Researcher: Which surface of the target, a GTP pyrophosphokinase from Bacillota, does the binder cover?

Modeller: A mostly helical patch, where leucines, an isoleucine and several tryptophans lie among lysines and an arginine. The structures and binding outcomes here are all predictions, with no experiment behind them.

Researcher: The target sequence is: MLNYIRALLIMLWAHKGQKDKGGHLYWGHPWRVSCHVKGWRAKTIALLHDVIEDNPVLTLANFYFLDDEQRAALKLLTHDKSVPYFDYVQQIKMNKLAREVKLADLNDNMDLTRLGKITHKDEERYKKYAYCVEILKNAHQ

The starting binder, a 66-residue minibinder, is: MSEEEEEEVVELLAIAFELYGETHSDEEIFDAFVKAPSDDPEDAELLRRLIRRARELYRERKRRRQ

Backbone model:
Amino acid sequence: MLNYIRALLIMLWAHKGQKDKGGHLYWGHPWRVSCHVKGWRAKTIALLHDVIEDNPVLTLANFYFLDDEQRAALKLLTHDKSVPYFDYVQQIKMNKLAREVKLADLNDNMDLTRLGKITHKDEERYKKYAYCVEILKNAHQ
Amino acid sequence: MSEEEEEEVVELLAIAFELYGETHSDEEIFDAFVKAPSDDPEDAELLRRLIRRARELYRERKRRRQ
């Protein structure tokens, strides 16, 4: 619980003032993702999963309270934009903690009801995310 | 959870109330926090109590500044 609350404070600070595609405060997204994974260790990573990606001045060193598995998962979840998106998702599928968090992340991003008007771009993004969900569900192979 | 760890959680949550207190009411912030993860009913109850304590601490500190 304590490490989850530490992560919550960092997430709220890092995303302060940030808005999502629907115009809502961004902190709601990592919060909802954390609600859809199980166990304090996974929920902690769910809160932080976009922090480094969206705040490049922060590094894994800022998260001393994470264990090695959590640090590895957070590193995998941080998308280096020079890496094609599908390659990034493939790298996630082999890490159980990162995979669970990414599945919850994709499902939250696939909820189009939070958008005002659904565009063709939104529909194409939904299809992309649905494909990524199937990649991650088939990680046992 | 030790009493010292509970006090740390209360302080951290009070800071979270401070971060959003200029753009949200403390009731809105409280409502967002009480949707906390509830994998274990005892942990959920404990967290809810700590959030209530943090809101009261935030309210007290805010009143002293006014």
């Amino acid at each position: 619980m304590l490490n989850y609350i530490r992560a919550l404070l960092i997430m709220l600070w890092a995303h302060k003032g940030q808005k999502d595609k629907g115009g809502h405060l961004y902190w709601g997204h990592p919060w909802r993702v954390s609600c859809h994974v199980k166990g304090w260790r996974a929920k902690t990573i769910a809160l932080l999963h976009d922090v480094i990606e969206d705040n490049p001045v922060l590094t894994l060193a800022n998260f001393y309270f994470l264990d090695d598995e959590q640090r590895a998962a957070l590193k995998l979840l941080t998308h280096d934009k020079s890496v094609p998106y599908f390659d990034y998702v493939q790298q996630i599928k082999m890490n159980k903690l990162a995979r669970e968090v990414k599945l919850a992340d994709l499902n939250d991003n696939m909820d189009l009801t939070r958008l005002g008007k659904i565009t063709h771009k939104d529909e194409e993004r939904y299809k992309k995310y649905a494909y990524c969900v199937e990649i991650l569900k088939n990680a046992h192979q | 959870m030790s009493e010292e760890e509970e006090e740390e959680v209360v302080e951290l949550l009070a800071i979270a109330f401070e971060l959003y207190g200029e753009t949200h009411s403390d009731e809105e912030i409280f409502d967002a926090f009480v949707k906390a993860p509830s994998d274990d009913p005892e942990d959920a109850e404990l967290l809810r109590r700590l959030i209530r304590r943090a809101r009261e601490l935030y309210r007290e500190r805010k009143r002293r500044r006014q």

What happens with M1->W at the binder's tip, together with I15->V in its first helix?

Modeller: The starting design has no reliable placement on the target, so neither old residue has known contacts. Predicted binding is reduced. The variant also lacks a reliable placement, leaving no contacts to explain the drop, and the start remains the incumbent, our best design so far.

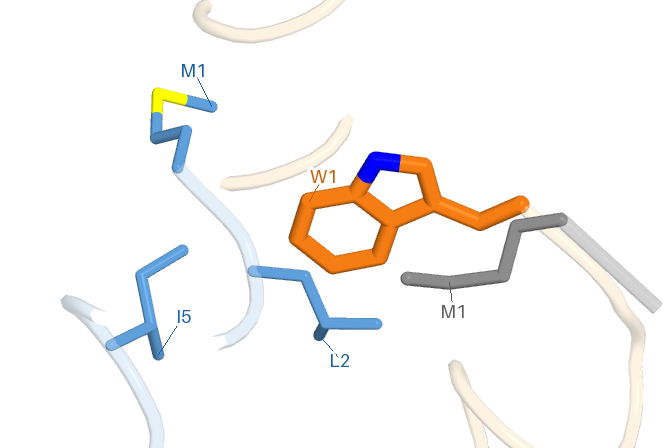
M1->W near target M1, L2 and I5, with the old binder laid onto the new pose; in close-ups the old side chain is gray, the new one orange and target residues blue. These views use one predicted model apiece and draw its polar contacts as dashes; the text counts only contacts that most of the models share.

Researcher: What about E8->P in the first helix?

Modeller: Binder E8 likewise has no partner we can assign. The edit is expected to hurt, and the pose stays uncertain. Proline lacks the backbone NH used in helical hydrogen bonds, so it may disturb the helix.

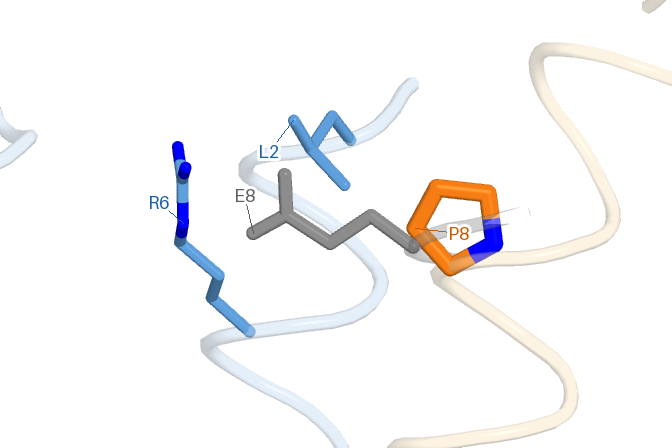
E8->P with target L2 and R6.

Researcher: And L19->W in the first helix with A32->L in the second?

Modeller: Again, the old contacts are unknown. Predicted affinity falls. Both edits add bulk, but with no dependable pose I cannot say whether either causes crowding.

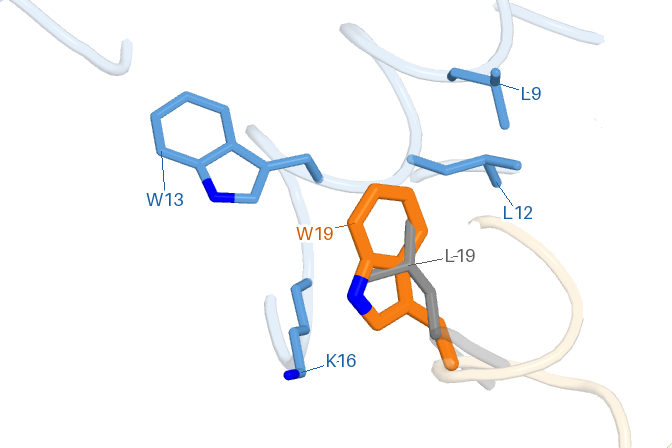
L19->W with target L9, L12, W13 and K16.

Researcher: How does S38->A fare?

Modeller: Binder S38 lies in the loop after the second helix, with no established contact. Predicted binding is greatly improved, and this variant becomes the incumbent. The binder now has a credible pose, with A38 resting against target W40. A methyl group plausibly suits that indole ring better than a hydroxyl that prefers water, though the edit could also act through the loop's shape.

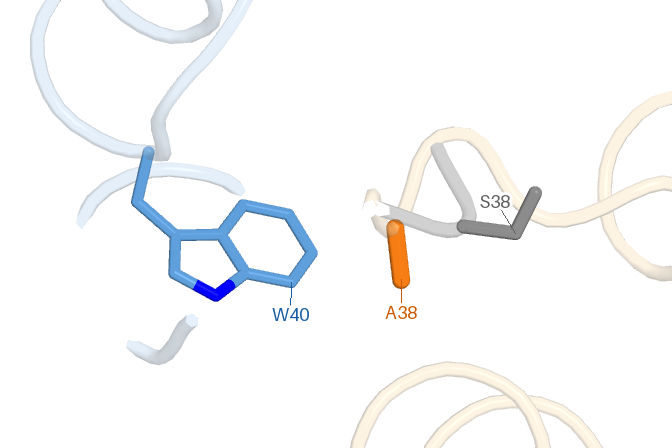
S38->A with target W40.

Researcher: What do L13->I and Y20->M do together?

Modeller: Both are in the first helix. Binder L13 touches target I5, while binder Y20 lies against target L12, K16 and W27 and hydrogen-bonds to the backbone of that L12. The pair is expected to hurt, so the incumbent stays.

Binder I13 still meets target I5. Binder M20 keeps target L12 and W27 but loses K16 and the hydrogen bond. Elsewhere, binder E22 gains a salt bridge to target K16, and binder H24 and F33 reach target W27 and W31 respectively. The lost hydrogen bond might outweigh those gains, but the two edits cannot be separated here.

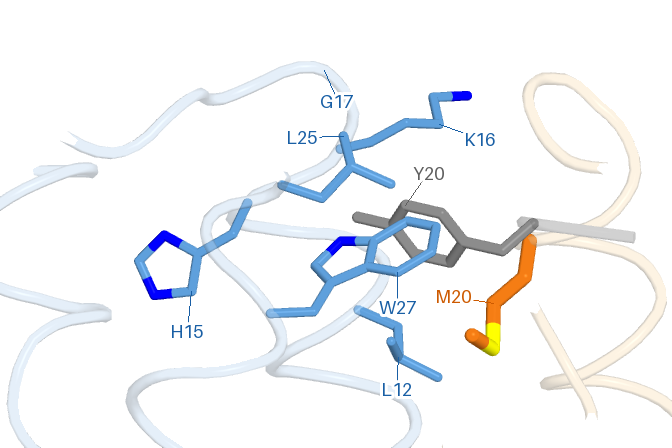
Y20->M with target L12, H15, K16, G17, L25 and W27.

Researcher: Suppose L13->I comes with L19->D.

Modeller: Binder L13 contacts target I5, and binder L19 leans on target W13. Predicted affinity falls sharply, and the pose becomes unreliable. Aspartate is short, charged and a poor helix former, so I suspect it cannot replace leucine on a greasy surface, although it is not tested alone.

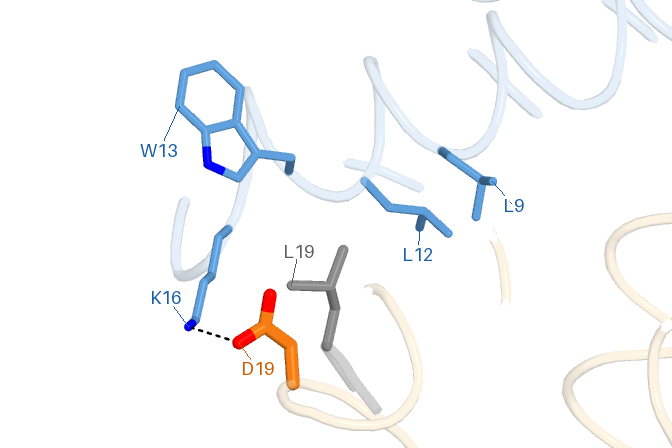
L19->D with target L9, L12, W13 and K16.

Researcher: What about Y20->M with A36->G?

Modeller: Binder Y20 has its backbone hydrogen bond to target L12 and its contacts with target L12, K16 and W27. Binder A36, in the second helix, has no lasting partner. This time predicted binding is improved, and both edits enter the incumbent.

Binder M20 sits against target L12 and W27, and binder G36 grazes target W31 and C35. Binder H24 gains target W27, while binder F33 and P37 gain target W31. Removing a methyl may let this stretch settle closer to the tryptophan. Since Y20->M appears in both a losing and a winning pair, it cannot claim the credit itself.

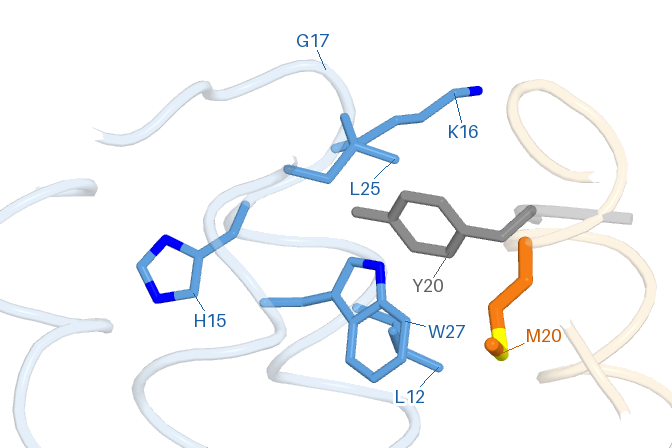
Y20->M with target L12, H15, K16, G17, L25 and W27.

Researcher: How about L19->F with K35->M?

Modeller: Binder L19 rests on target W13, and K35, in the binder's second helix, makes no consistent contact. The pair is expected to hurt badly. No trustworthy pose remains. Phenylalanine is hydrophobic like leucine, but its rigid ring may fit poorly here; losing the lysine could also matter.

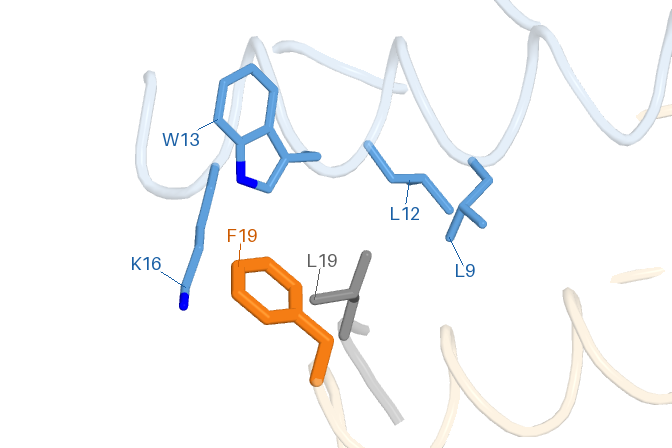
L19->F with target L9, L12, W13 and K16, the variant laid onto the earlier design's pose.

Researcher: And E11->R with L13->I, both in the first helix?

Modeller: Binder E11 has no regular partner on the target, and binder L13 touches target I5. Predicted affinity rises, and both edits are carried forward. Binder R11 finds no partner either, and I13 keeps target I5. The salt bridge from binder E8 to target R6 disappears, as does the contact between binder A38 and target W40, so the contacts do not explain the gain. Arginine might stabilize this glutamate-rich helix, but neither edit is isolated.

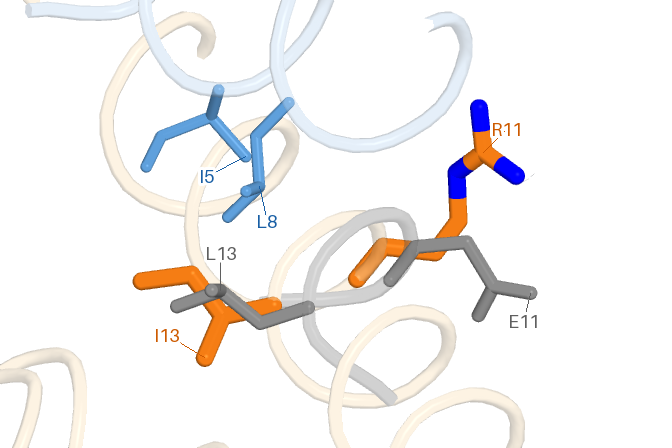
L13->I and E11->R with target I5 and L8.

Researcher: What comes of I15->V with A16->P?

Modeller: In the first helix, binder I15 lies against target L9, and binder A16 brushes target L8, L9 and L12. Predicted binding is much reduced. The variant has no dependable placement. A proline in mid-helix probably distorts the face presented to those leucines, and the shorter valine may add to the loss.

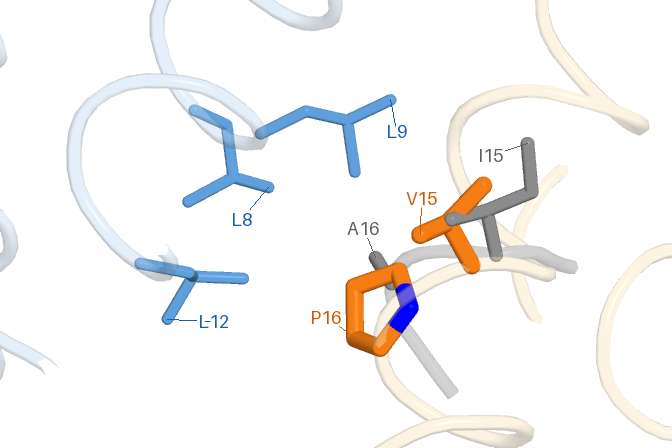
A16->P and I15->V with target L8, L9 and L12, the variant laid onto the earlier design's pose.

Researcher: What does A32->I do alone?

Modeller: Binder A32, in the second helix, only skims target W31. With isoleucine, predicted affinity falls steeply. Binder I32 does contact both target W27 and W31, so touching more is no guarantee of a better design. A bulky, branched side chain may hold the helix away from its preferred seat or strain the helix itself.

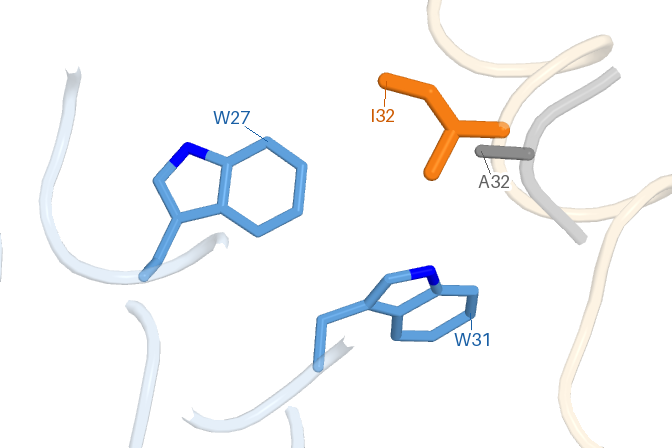
A32->I with target W27 and W31.

Researcher: What about L19->E with M20->Y, which restores the tyrosine?

Modeller: In the incumbent, binder L19 contacts target L12, and binder M20 contacts target L12 and W27. These edits are expected to hurt a great deal.

Binder E19 forms a salt bridge with target K16. Binder Y20 touches target L12 and regains the backbone hydrogen bond, but misses W27. Binder A32 picks up target W27 and binder F33 picks up target I5, while binder T23, H24 and F33 lose target L25, W27 and W31 respectively. The binder seems to shift, and the new polar bonds apparently do not repay the lost packing.

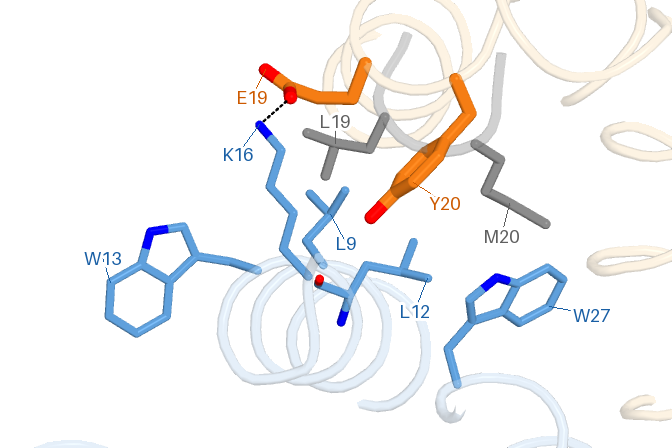
M20->Y and L19->E with target L9, L12, W13, K16 and W27.

Researcher: How does L47->F fare in the third helix?

Modeller: Binder L47 sits against target M1. Predicted binding is reduced. Binder F47 reaches target I5 as well as M1, but the binder's own M1 loses its contact with target M1. The larger ring may displace its neighbours around the target's N-terminus.

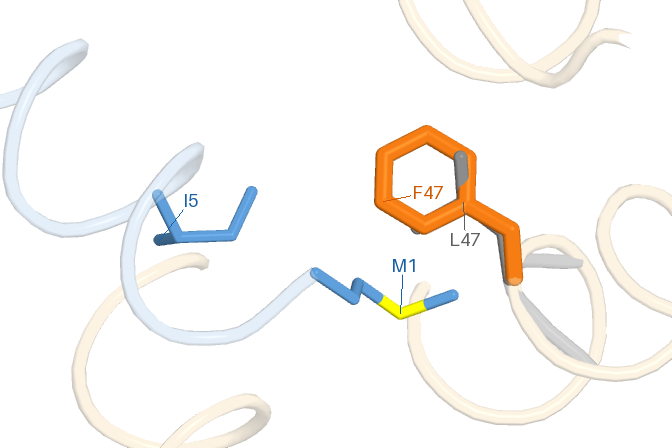
L47->F with target M1 and I5.

Researcher: And R52->E in the same helix?

Modeller: Binder R52 has no persistent contact with the target. Predicted binding is essentially unchanged, and the incumbent stays. Binder E52 makes no steady contact either, which probably explains why reversing the charge matters so little.

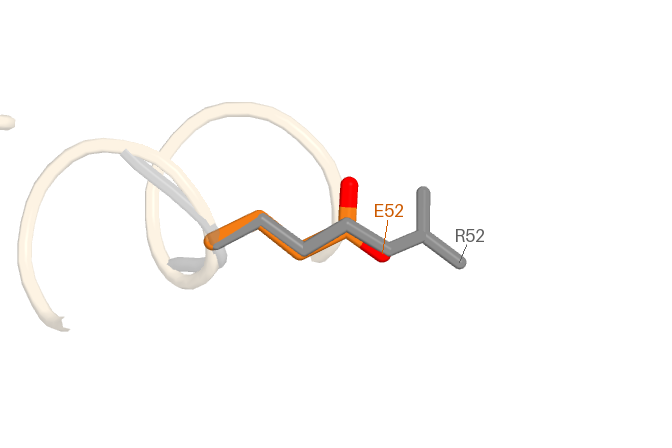
R52->E, with no target residue close enough to draw.

Researcher: What about D43->N?

Modeller: Binder D43, in the third helix, lies against target W40 and hydrogen-bonds to it. Predicted affinity falls a long way, and the pose is no longer reliable. Asparagine is nearly the same size but uncharged, so the carboxylate seems important, perhaps as a stronger acceptor for the indole NH or as support for the binder's adjoining loop.

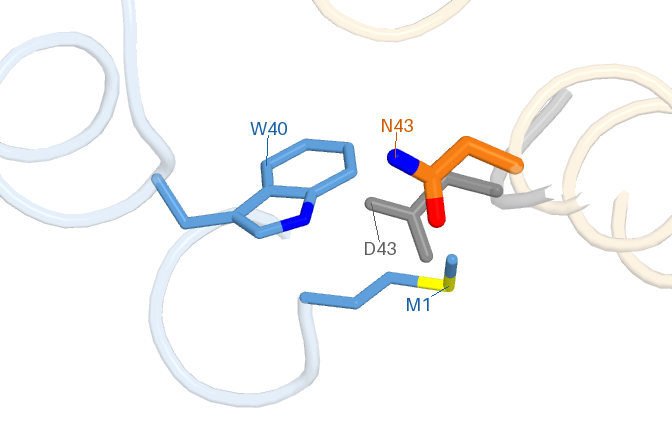
D43->N with target M1 and W40, the variant laid onto the earlier design's pose.

Researcher: What happens with I51->A?

Modeller: Binder I51, also in the third helix, has no stable target contact. The edit is expected to help, and it joins the incumbent. Binder A51 has no target partner either, but binder A32 now sits more firmly against target W31. The effect looks indirect, perhaps a small adjustment in how the binder's helices fit together.

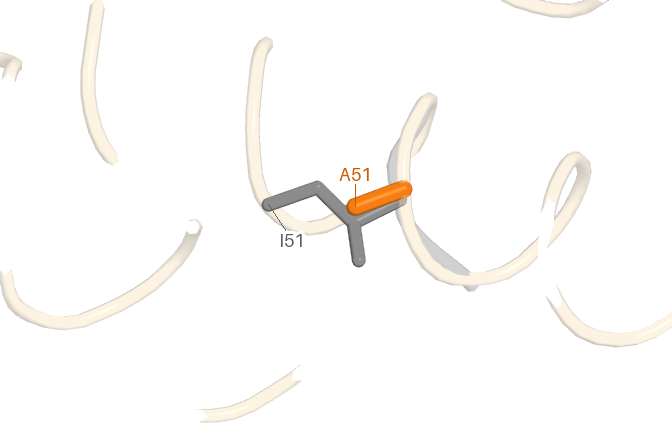
I51->A, with no target residue close enough to draw.

Researcher: Which design is best overall?

Modeller: That last variant, carrying E11->R, L13->I, Y20->M, A36->G, S38->A and I51->A. Its predicted binding is greatly improved over the start, and its interface is modelled with confidence. Its sequence is: MSEEEEEEVVRLIAIAFELMGETHSDEEIFDAFVKGPADDPEDAELLRRLARRARELYRERKRRRQ

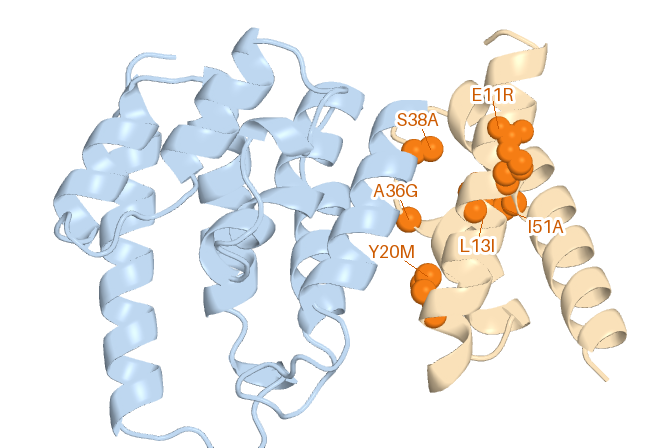
The final complex, with the target pale blue, the binder pale orange and side chains that differ from the start as orange spheres.

Researcher: So what does this target want from a binder?

Modeller: The predictions favor a broad hydrophobic face with a few polar anchors. Aliphatic binder residues V9, L12, I13, I15 and L19 cover target L2, I5, L9 and L12, and flexible binder M20 spans target L12 and W27. Binder H24 also meets target W27, while small A32, aromatic F33 and P37 gather around target W31. Binder M1, L46 and L47 enclose target M1.

At target W40, where binder A38 is back in contact in the final design, the clearest single-edit preferences are alanine over serine at binder position 38 and aspartate over asparagine at 43. Acidic binder E22 and D39 pair with target K16 and K43 respectively.

The predictions argue against proline in the binder's first helix and against extra bulk at binder positions 32 and 47, even when it adds contacts. They also favor keeping binder L19, since every variant with an aromatic or acidic residue there loses ground, though always alongside another edit.